The target was small ribosomal subunit protein bS6 from Desulfuromonas: MRTYETIYIVHPEIVGDGYQAIVEKFKGILEGLKANVLKVDEWGTRKLAYPVKKQGRGTYVLMAYEAAADVIAELERRMRINENVIKFQTVLLENGYQETVPAAGETEGAEDVEEEVEDNE

The starting binder was a nanobody, numbered sequentially along its chain: QVQLVESVGGLVQPGDSLRLSCAASGPFYSLLAMAWFRQVPGKEREFVSHISNDGSTNYADSVEGRFTISRDSAKRTVYLQMNTLAPEDTAAYYCAAGLPFGENPRDPDDYDSWGQGTLVTVSS

Predicted starting complex, target first:
């Protein structure tokens, strides 16, 4: 089980329910292949550096997930045959998944006692 | 959105070298393209260099051959090695991150996240 991130671009004319169906489809494919989906971010429609399948724009979706390595080949095969996905790419995260958040110092401790906050960690 | 923090810049002499780094935290860093821009007060941000998530690089003509961009995905860091610095390289340097396959990697509008900037001064 390793952590991967996949970006894919949906045809810009696919909007509303059709667009959401595509997002749910690929999330469901990962779940059906026993991947653990960590995050799905929708980054919206953007201009492309060059036309891809005759499109100058595309709608970006990003997924982070944990999976066995053979899951990637099947996910990408299904993306390749989907006519509404105009481009995709997957990368391996050697150091695991990471988000921006944490830190705020709000760590009401897991097993701490309030009296010794400063000495306990 | 990723958060970006540039290393401290500096004051150097003409002909010197300096390496800037930009540390990224947040989701999807490994999918993003990274870039450096620079800005002299009173002027617009100027493209310096770009590196895609597959390692392909692009440089402004004014720095090609002198500056090198690289990235280390394990450390979530992008670097700008600046050699043979000249007074005209004096500027605030900004790290930027954006989606891959964007329309124009030289356009600041293609980047979603920006560092706070770091000053590099080359004496005249």
């Amino acid at each position: 089980m390793r952590t991967y991130e996949t970006i894919y671009i949906v045809h810009p004319e696919i909007v509303g329910d059709g667009y959401q169906a595509i997002v749910e489809k690929f999330k469901g494919i990962l779940e059906g292949l026993k991947a653990n989906v960590l995050k799905v971010d929708e980054w919206g429609t953007r201009k492309l550096a060059y036309p891809v399948k005759k499109q100058g724009r595309g709608t970006y979706v990003l997924m982070a997930y944990e999976a066995a390595a053979d899951v990637i080949a099947e996910l990408e095969r299904r993306m390749r045959i989907n006519e509404n996905v105009i481009k995709f790419q997957t990368v391996l995260l050697e150091n695991g998944y990471q988000e921006t958040v944490p830190a705020a110092g709000e760590t009401e401790g897991a097993e701490d006692v309030e009296e010794e906050v400063e000495d306990n960690e | 959105q990723v958060q970006l923090v540039e290393s401290v810049g500096g004051l150097v002499q003409p002909g010197d070298s300096l390496r800037l780094s930009c540390a990224a935290s947040g989701p999807f860093y490994s999918l993003l393209a990274m870039a450096w821009f620079r800005q002299v007060p009173g002027k617009e941000r100027e493209f310096v260099s770009h590196i895609s998530n597959d390692g392909s690089t692009n440089y402004a003509d004014s720095v090609e051959g002198r500056f090198t961009i690289s990235r280390d995905s394990a450390k979530r860091t992008v670097y700008l090695q600046m050699n043979t610095l000249a007074p005209e390289d004096t500027a605030a340097y900004y790290c930027a991150a954006g989606l891959p396959f964007g329309e124009n990697p030289r356009d600041p509008d293609d980047y979603d996240s920006w560092g706070q900037g770091t000053l590099v001064t080359v004496s005249s």

Every structure and every effect on binding described here came from computation rather than experiment.

The first substitution, F101W in CDR3, probably left the binder holding the target far more tightly. The phenylalanine had rested against target I9 and K87. Tryptophan kept those contacts and the backbone hydrogen bond to target A49, and also reached I7, Y60 and Q89. Its larger ring system apparently covered this surface more fully, outweighing the loss of a backbone hydrogen bond between binder G102 and target A49. This variant became the working design.

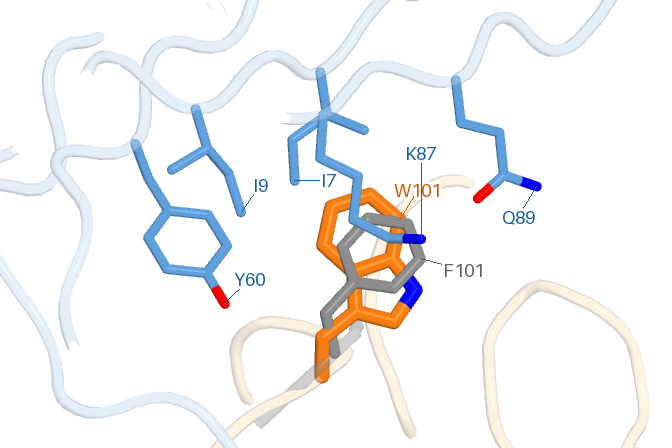
F101W is shown with the old side chain in gray, the new one in orange, and target I7, I9, Y60, K87 and Q89 in blue. Here and below, any dashes link polar atoms that lie close in one sampled model; the text follows the consensus of the predictions, so the two can differ.

Relative to the working design, L31S in CDR1 weakened the predicted association. Leucine had lain across target E5, T6, I7, L62 and V91, a largely nonpolar patch on the strands. Serine instead made side-chain and backbone hydrogen bonds to E5, and the binder shifted, picking up contacts with target Q98 and E99. These gains seemingly could not replace the hydrophobic packing, and L31 stayed.

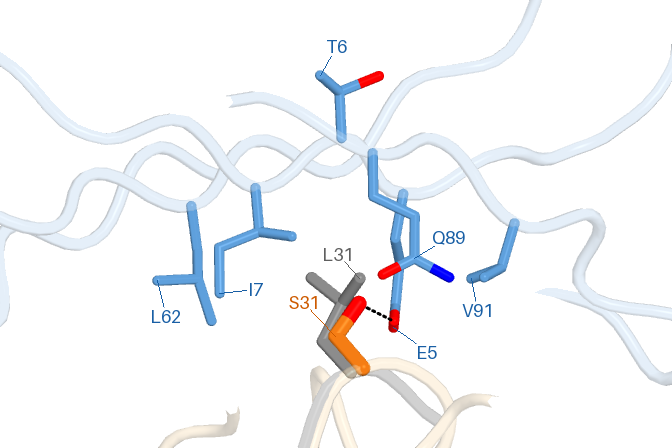
L31S is shown with target E5, T6, I7, L62, Q89 and V91.

The computation for F28H, also in CDR1, gave far weaker binding. Phenylalanine had nestled among target E5, K39, D41, L62, M63 and A64, with its backbone hydrogen-bonded to E5. The variant could not be placed reliably on the target, so its contacts were unknown. Histidine is aromatic but smaller and more polar, which may have made it a poor match for this site.

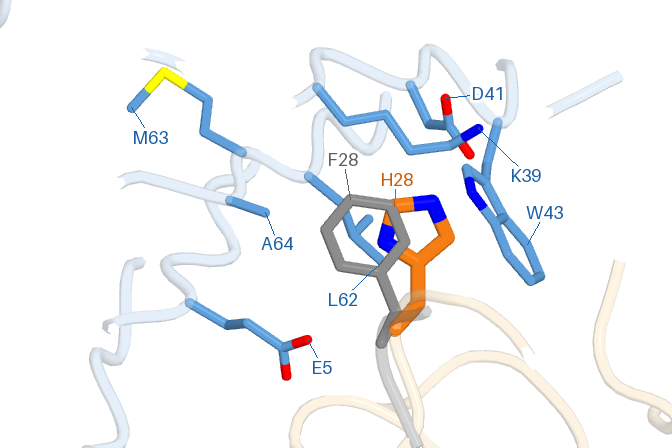
F28H is overlaid on the working design's pose, among target E5, K39, D41, L62, M63 and A64.

Pairing F28Y with S30D was a probable large impairment. In a shifted pose, tyrosine hydrogen-bonded to target D41 and the backbone of L62 but lost the packing against K39 and A64. Binder S30 had only grazed target E5, V91 and L93, whereas aspartate sat against V91, and binder L31 lost target L62. Accommodating the new hydroxyl or placing a charge beside valine could each have been costly, and the variant did not separate them.

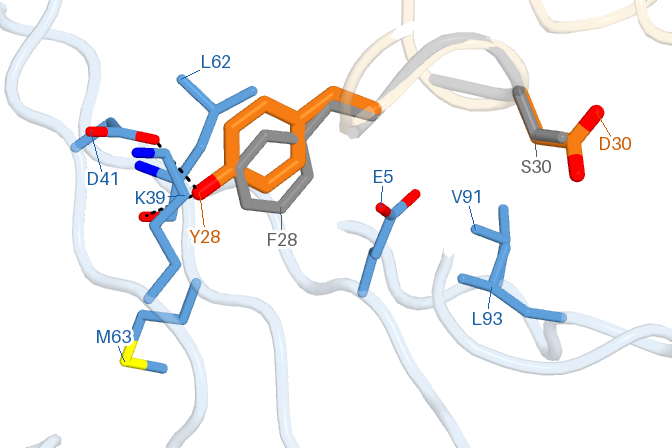
F28Y and S30D are shown near target E5, D41, L62 and V91, with the old binder overlaid on the new pose.

F28L with L31F probably left the binder attached far less tightly. This exchanged the aromatic ring beside target M63 and A64 with the leucine beside target I7 and V91, and no dependable pose emerged. Because the loop's composition was unchanged, the result suggested that shape and placement mattered beyond hydrophobicity alone.

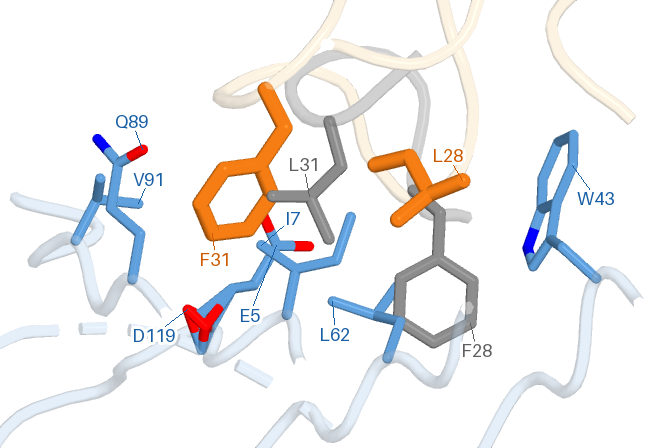
F28L and L31F are shown with target E5, I7, W43, L62 and V91.

Compared with the working design, L32V in CDR1 greatly weakened the modelled association. Leucine had leaned on target W43, which the shorter valine scarcely reached. The binder moved, losing the hydrogen bond from its N53 to target Q89 while gaining contacts with target Q98 and V101. Valine is only one carbon smaller, but it branches nearer the backbone, and that loss of reach plausibly unsettled the fit.

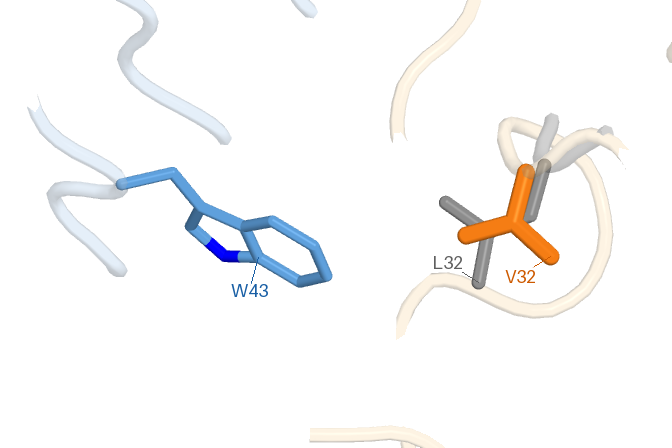
L32V is shown beside target W43, with the old binder overlaid on the new pose.

Far weaker binding was computed for L99Q with P100I in CDR3. Binder L99 had packed against target W43, R46 and Y60, while P100 touched target I7 and made a backbone hydrogen bond to Y60. The variant had no trustworthy pose. Glutamine brought a polar amide to a largely aromatic patch, and isoleucine removed proline's restraint on the loop, so either could have contributed.

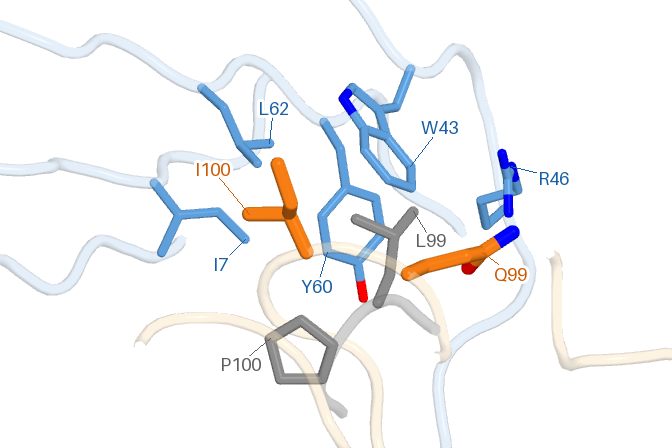
L99Q and P100I are overlaid on the working design's pose, near target I7, W43, R46, Y60 and L62.

F28M with L99G amounted to a probable severe setback. The model could not settle on a placement for this binder. Methionine offered a flexible chain where a flat ring had met target L62, M63 and A64, and glycine removed the side chain that had covered target W43 and Y60. Packing may therefore have suffered in both loops, in unknown proportions.

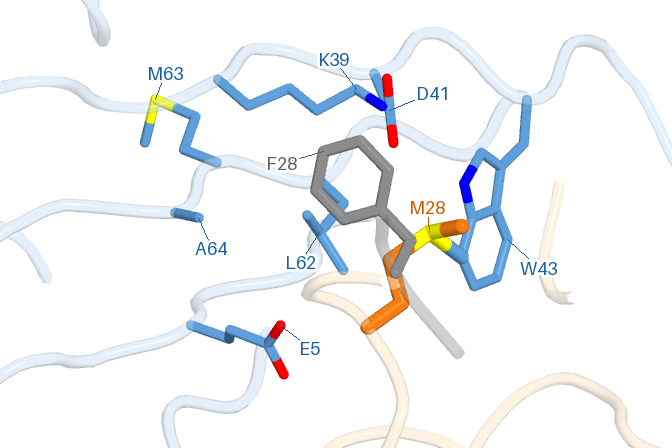
F28M is shown among target E5, K39, D41, W43, L62, M63 and A64.

L31N probably made the binder's hold much looser. Asparagine hydrogen-bonded to target E5 and still touched I7 and V91, but lost leucine's packing against T6 and L62. The pose shifted, bringing framework residues A74 and R76 to target N95 and Q98, respectively. Asparagine is close to leucine in size, so, taken with the serine variant, this pointed to a need for nonpolar character at position 31.

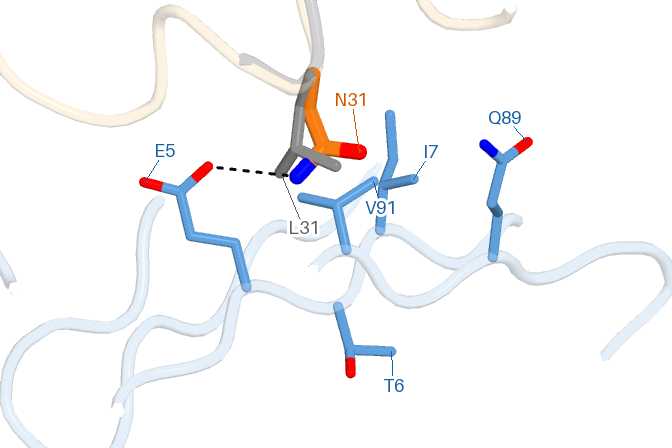
L31N is shown near target E5, T6, I7, Q89 and V91, with the old binder overlaid on the new pose.

Against the working design, L31D with D112N sharply weakened the predicted association. No reliable pose was found, leaving only the old contacts as a guide. Aspartate at binder position 31 would have put a negative charge on a nonpolar patch next to target E5. Binder D112 had touched target W43 and formed a salt bridge with R46, a charge pairing that neutral asparagine could not keep. Both were plausible costs.

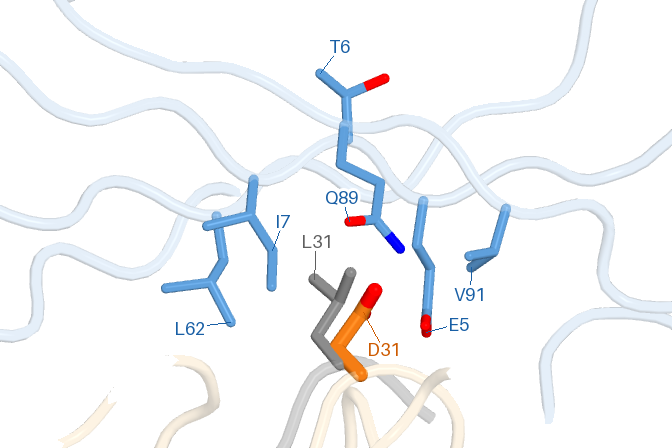
L31D is shown with target E5, T6, I7, L62, Q89 and V91.

For P27Q with P100A, the computed result was far weaker binding. The binder's P27 had rested on target K39 and its P100 on target I7, and without them its position was uncertain. Proline restricts the backbone as well as supplying a small nonpolar surface, so looser loops or lost packing might have been responsible, at either position or both.

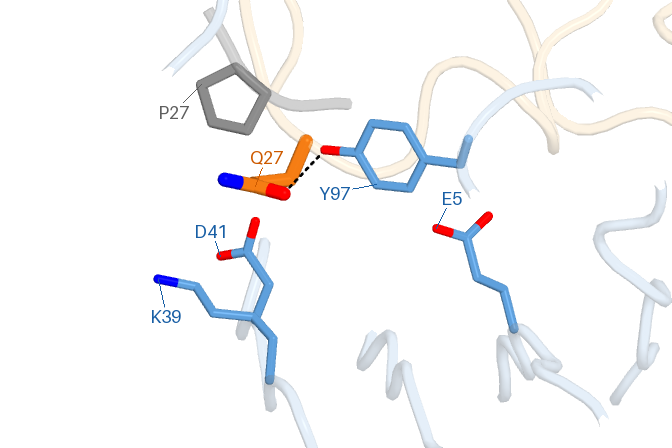
P27Q is shown with target E5, K39, D41 and Y97.

Combining P27Q with W101F was a probable major impairment. Glutamine kept proline's contact with target K39, hydrogen-bonded to K39 and Y97, and touched E99 in a shifted pose. Phenylalanine retained target I9 and K87 but gave up I7, Y60, Q89 and the backbone bond to A49. Since this undid the first substitution, the smaller ring was a likely cause, and glutamine's new bonds did not rescue the variant.

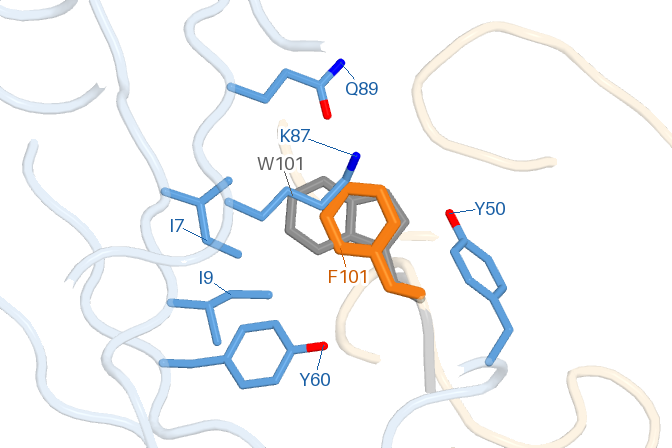
W101F is shown with target I7, I9, Y50, Y60, K87 and Q89.

S30R with L99G probably left the binder gripping the target far less tightly. It yielded no credible pose. Arginine added bulk and charge where serine had merely brushed target E5, V91 and L93, while glycine again removed the side chain lying against target W43, R46 and Y60. Both variants containing L99G had fared badly, which implicated that substitution without isolating it.

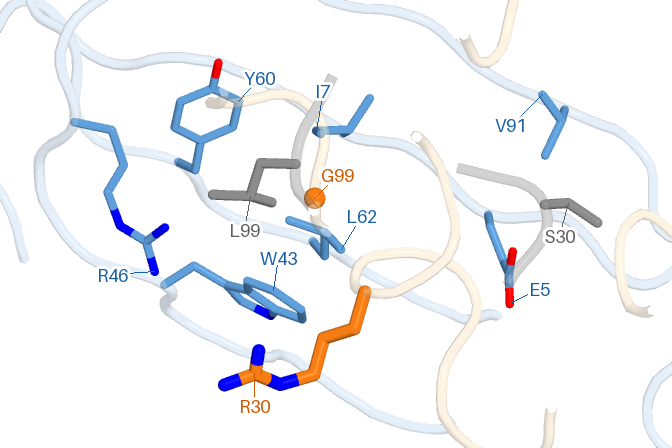
S30R and L99G are overlaid on the working design's pose, near target E5, W43, R46, Y60 and V91.

Relative to the working design, G102A with P105I in CDR3 strengthened the predicted association. Alanine, like glycine before it, only skimmed target K47, L48, A49 and Y60, and binder position 105 had no lasting target contact before or after. The pose shifted, but direct contacts did not explain the gain. Replacing glycine and proline changes the shapes a backbone can adopt, so the loop may have sat more favorably. Both substitutions joined F101W in the working design.

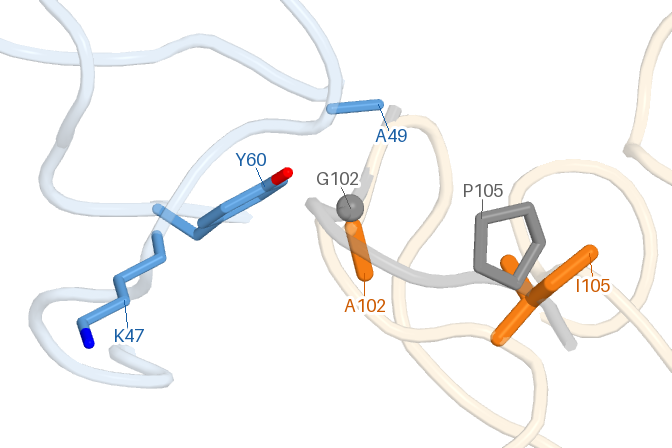
G102A and P105I are shown with target K47, A49 and Y60.

Weaker binding was computed for E103V with N104L. Binder E103 had lain against target K47, and their backbones had shared a hydrogen bond. In the shifted pose, valine lost both interactions and only grazed target A49, while leucine made a contact with A49 that asparagine had lacked. Losing the backbone pairing may have cost more than the new packing returned, and the pair was not kept.

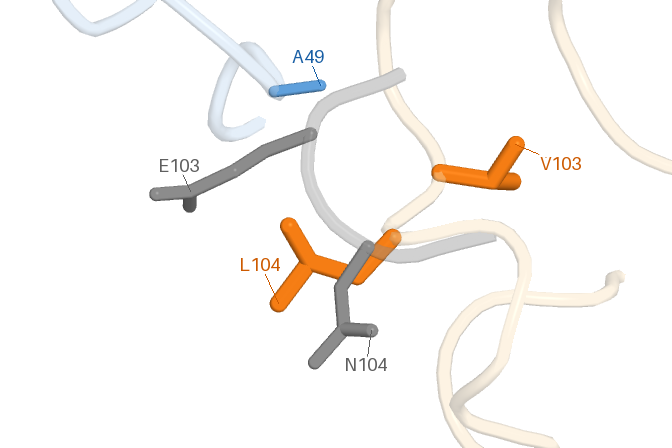
E103V and N104L are shown beside target A49, with the old binder overlaid on the new pose.

N104L alone was a probable impairment. Neither asparagine nor leucine held a consistent contact with the target here, although the pose moved, so the contacts offered no explanation. An effect on loop shape was possible. The result also meant that the preceding loss could not be assigned simply to E103V.

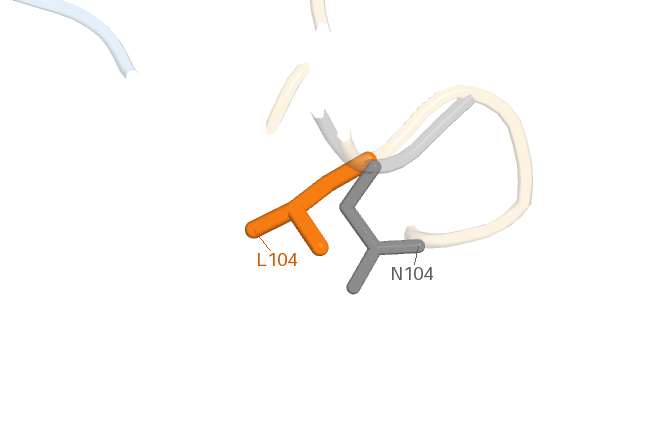
N104L is shown with the old binder overlaid on the new pose and no target residue close enough to draw.

D109E in CDR3 probably left the binder holding the target about as tightly as before. Neither side chain engaged the target steadily, and lengthening an acidic residue away from the contact surface presumably disturbed little. The working design kept D109.

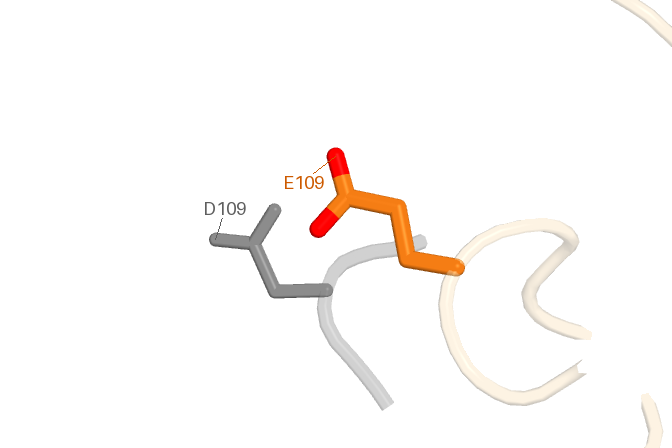
D109E is shown with no target residue close enough to draw.

Compared with the working design, L99R with W101F greatly weakened the modelled association. Arginine still lay against target W43, R46 and Y60, but brought its positive charge close to that of R46. Phenylalanine again lost target I7, Y60 and Q89. As the pose shifted, binder E103 lost its backbone bond to target K47, and binder P27 and D112 left target Y97 and W43, respectively. New hydrogen bonds to the target backbone at Q98 and E99 did not compensate. Charge repulsion may have added to the cost of the smaller ring.

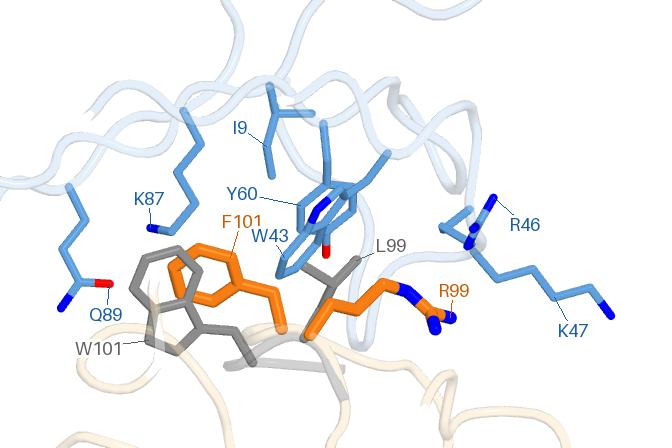
L99R and W101F are shown near target I9, W43, R46, Y60 and K87, with the old binder overlaid on the new pose.

The best design overall carried F101W, G102A and P105I. It was predicted to bind far better than the starting nanobody, with moderate confidence in its modelled interface.

Its sequence was: QVQLVESVGGLVQPGDSLRLSCAASGPFYSLLAMAWFRQVPGKEREFVSHISNDGSTNYADSVEGRFTISRDSAKRTVYLQMNTLAPEDTAAYYCAAGLPWAENIRDPDDYDSWGQGTLVTVSS

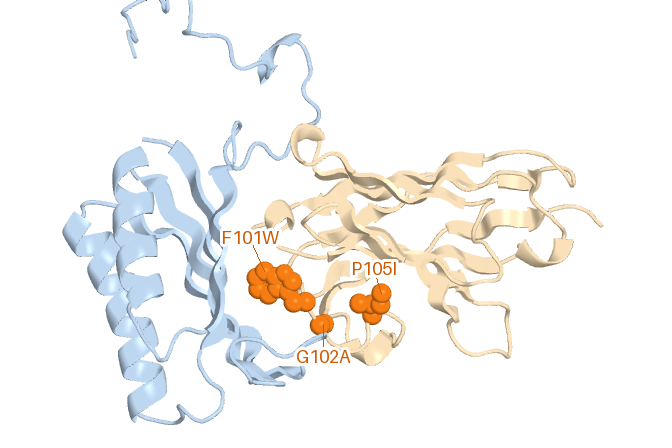
The final complex is shown with the target in pale blue, the binder in pale orange, and the side chains changed by F101W, G102A and P105I as orange spheres.

The predictions favored a binder that covered the target's strands with well-fitted nonpolar side chains. In CDR1, that meant phenylalanine at 28 against target L62, M63 and A64, leucine at 31 over target I7 and V91, and leucine at 32, long enough to reach target W43. In CDR3, it meant tryptophan at 101, spanning target I7, I9, Y60, K87 and Q89. Single substitutions supported each of these preferences. Binder L99, against target W43, R46 and Y60, and the prolines at 27 and 100 also appeared worth keeping, though they were changed only in paired substitutions.

Around this core, the favored design kept hydrogen bonds from binder N53 to target Q89 and from the CDR3 backbone to target K47, A49 and Y60, along with the salt bridge from binder D112 to target R46. Loop residues with little direct contact mattered too: the predictions preferred A102 and I105 as a pair, and asparagine over leucine at 104. They argued against shrinking or swapping the core side chains, against trading nonpolar packing for hydrogen bonds to target E5 and, less certainly, against placing like charges beside target E5 or R46.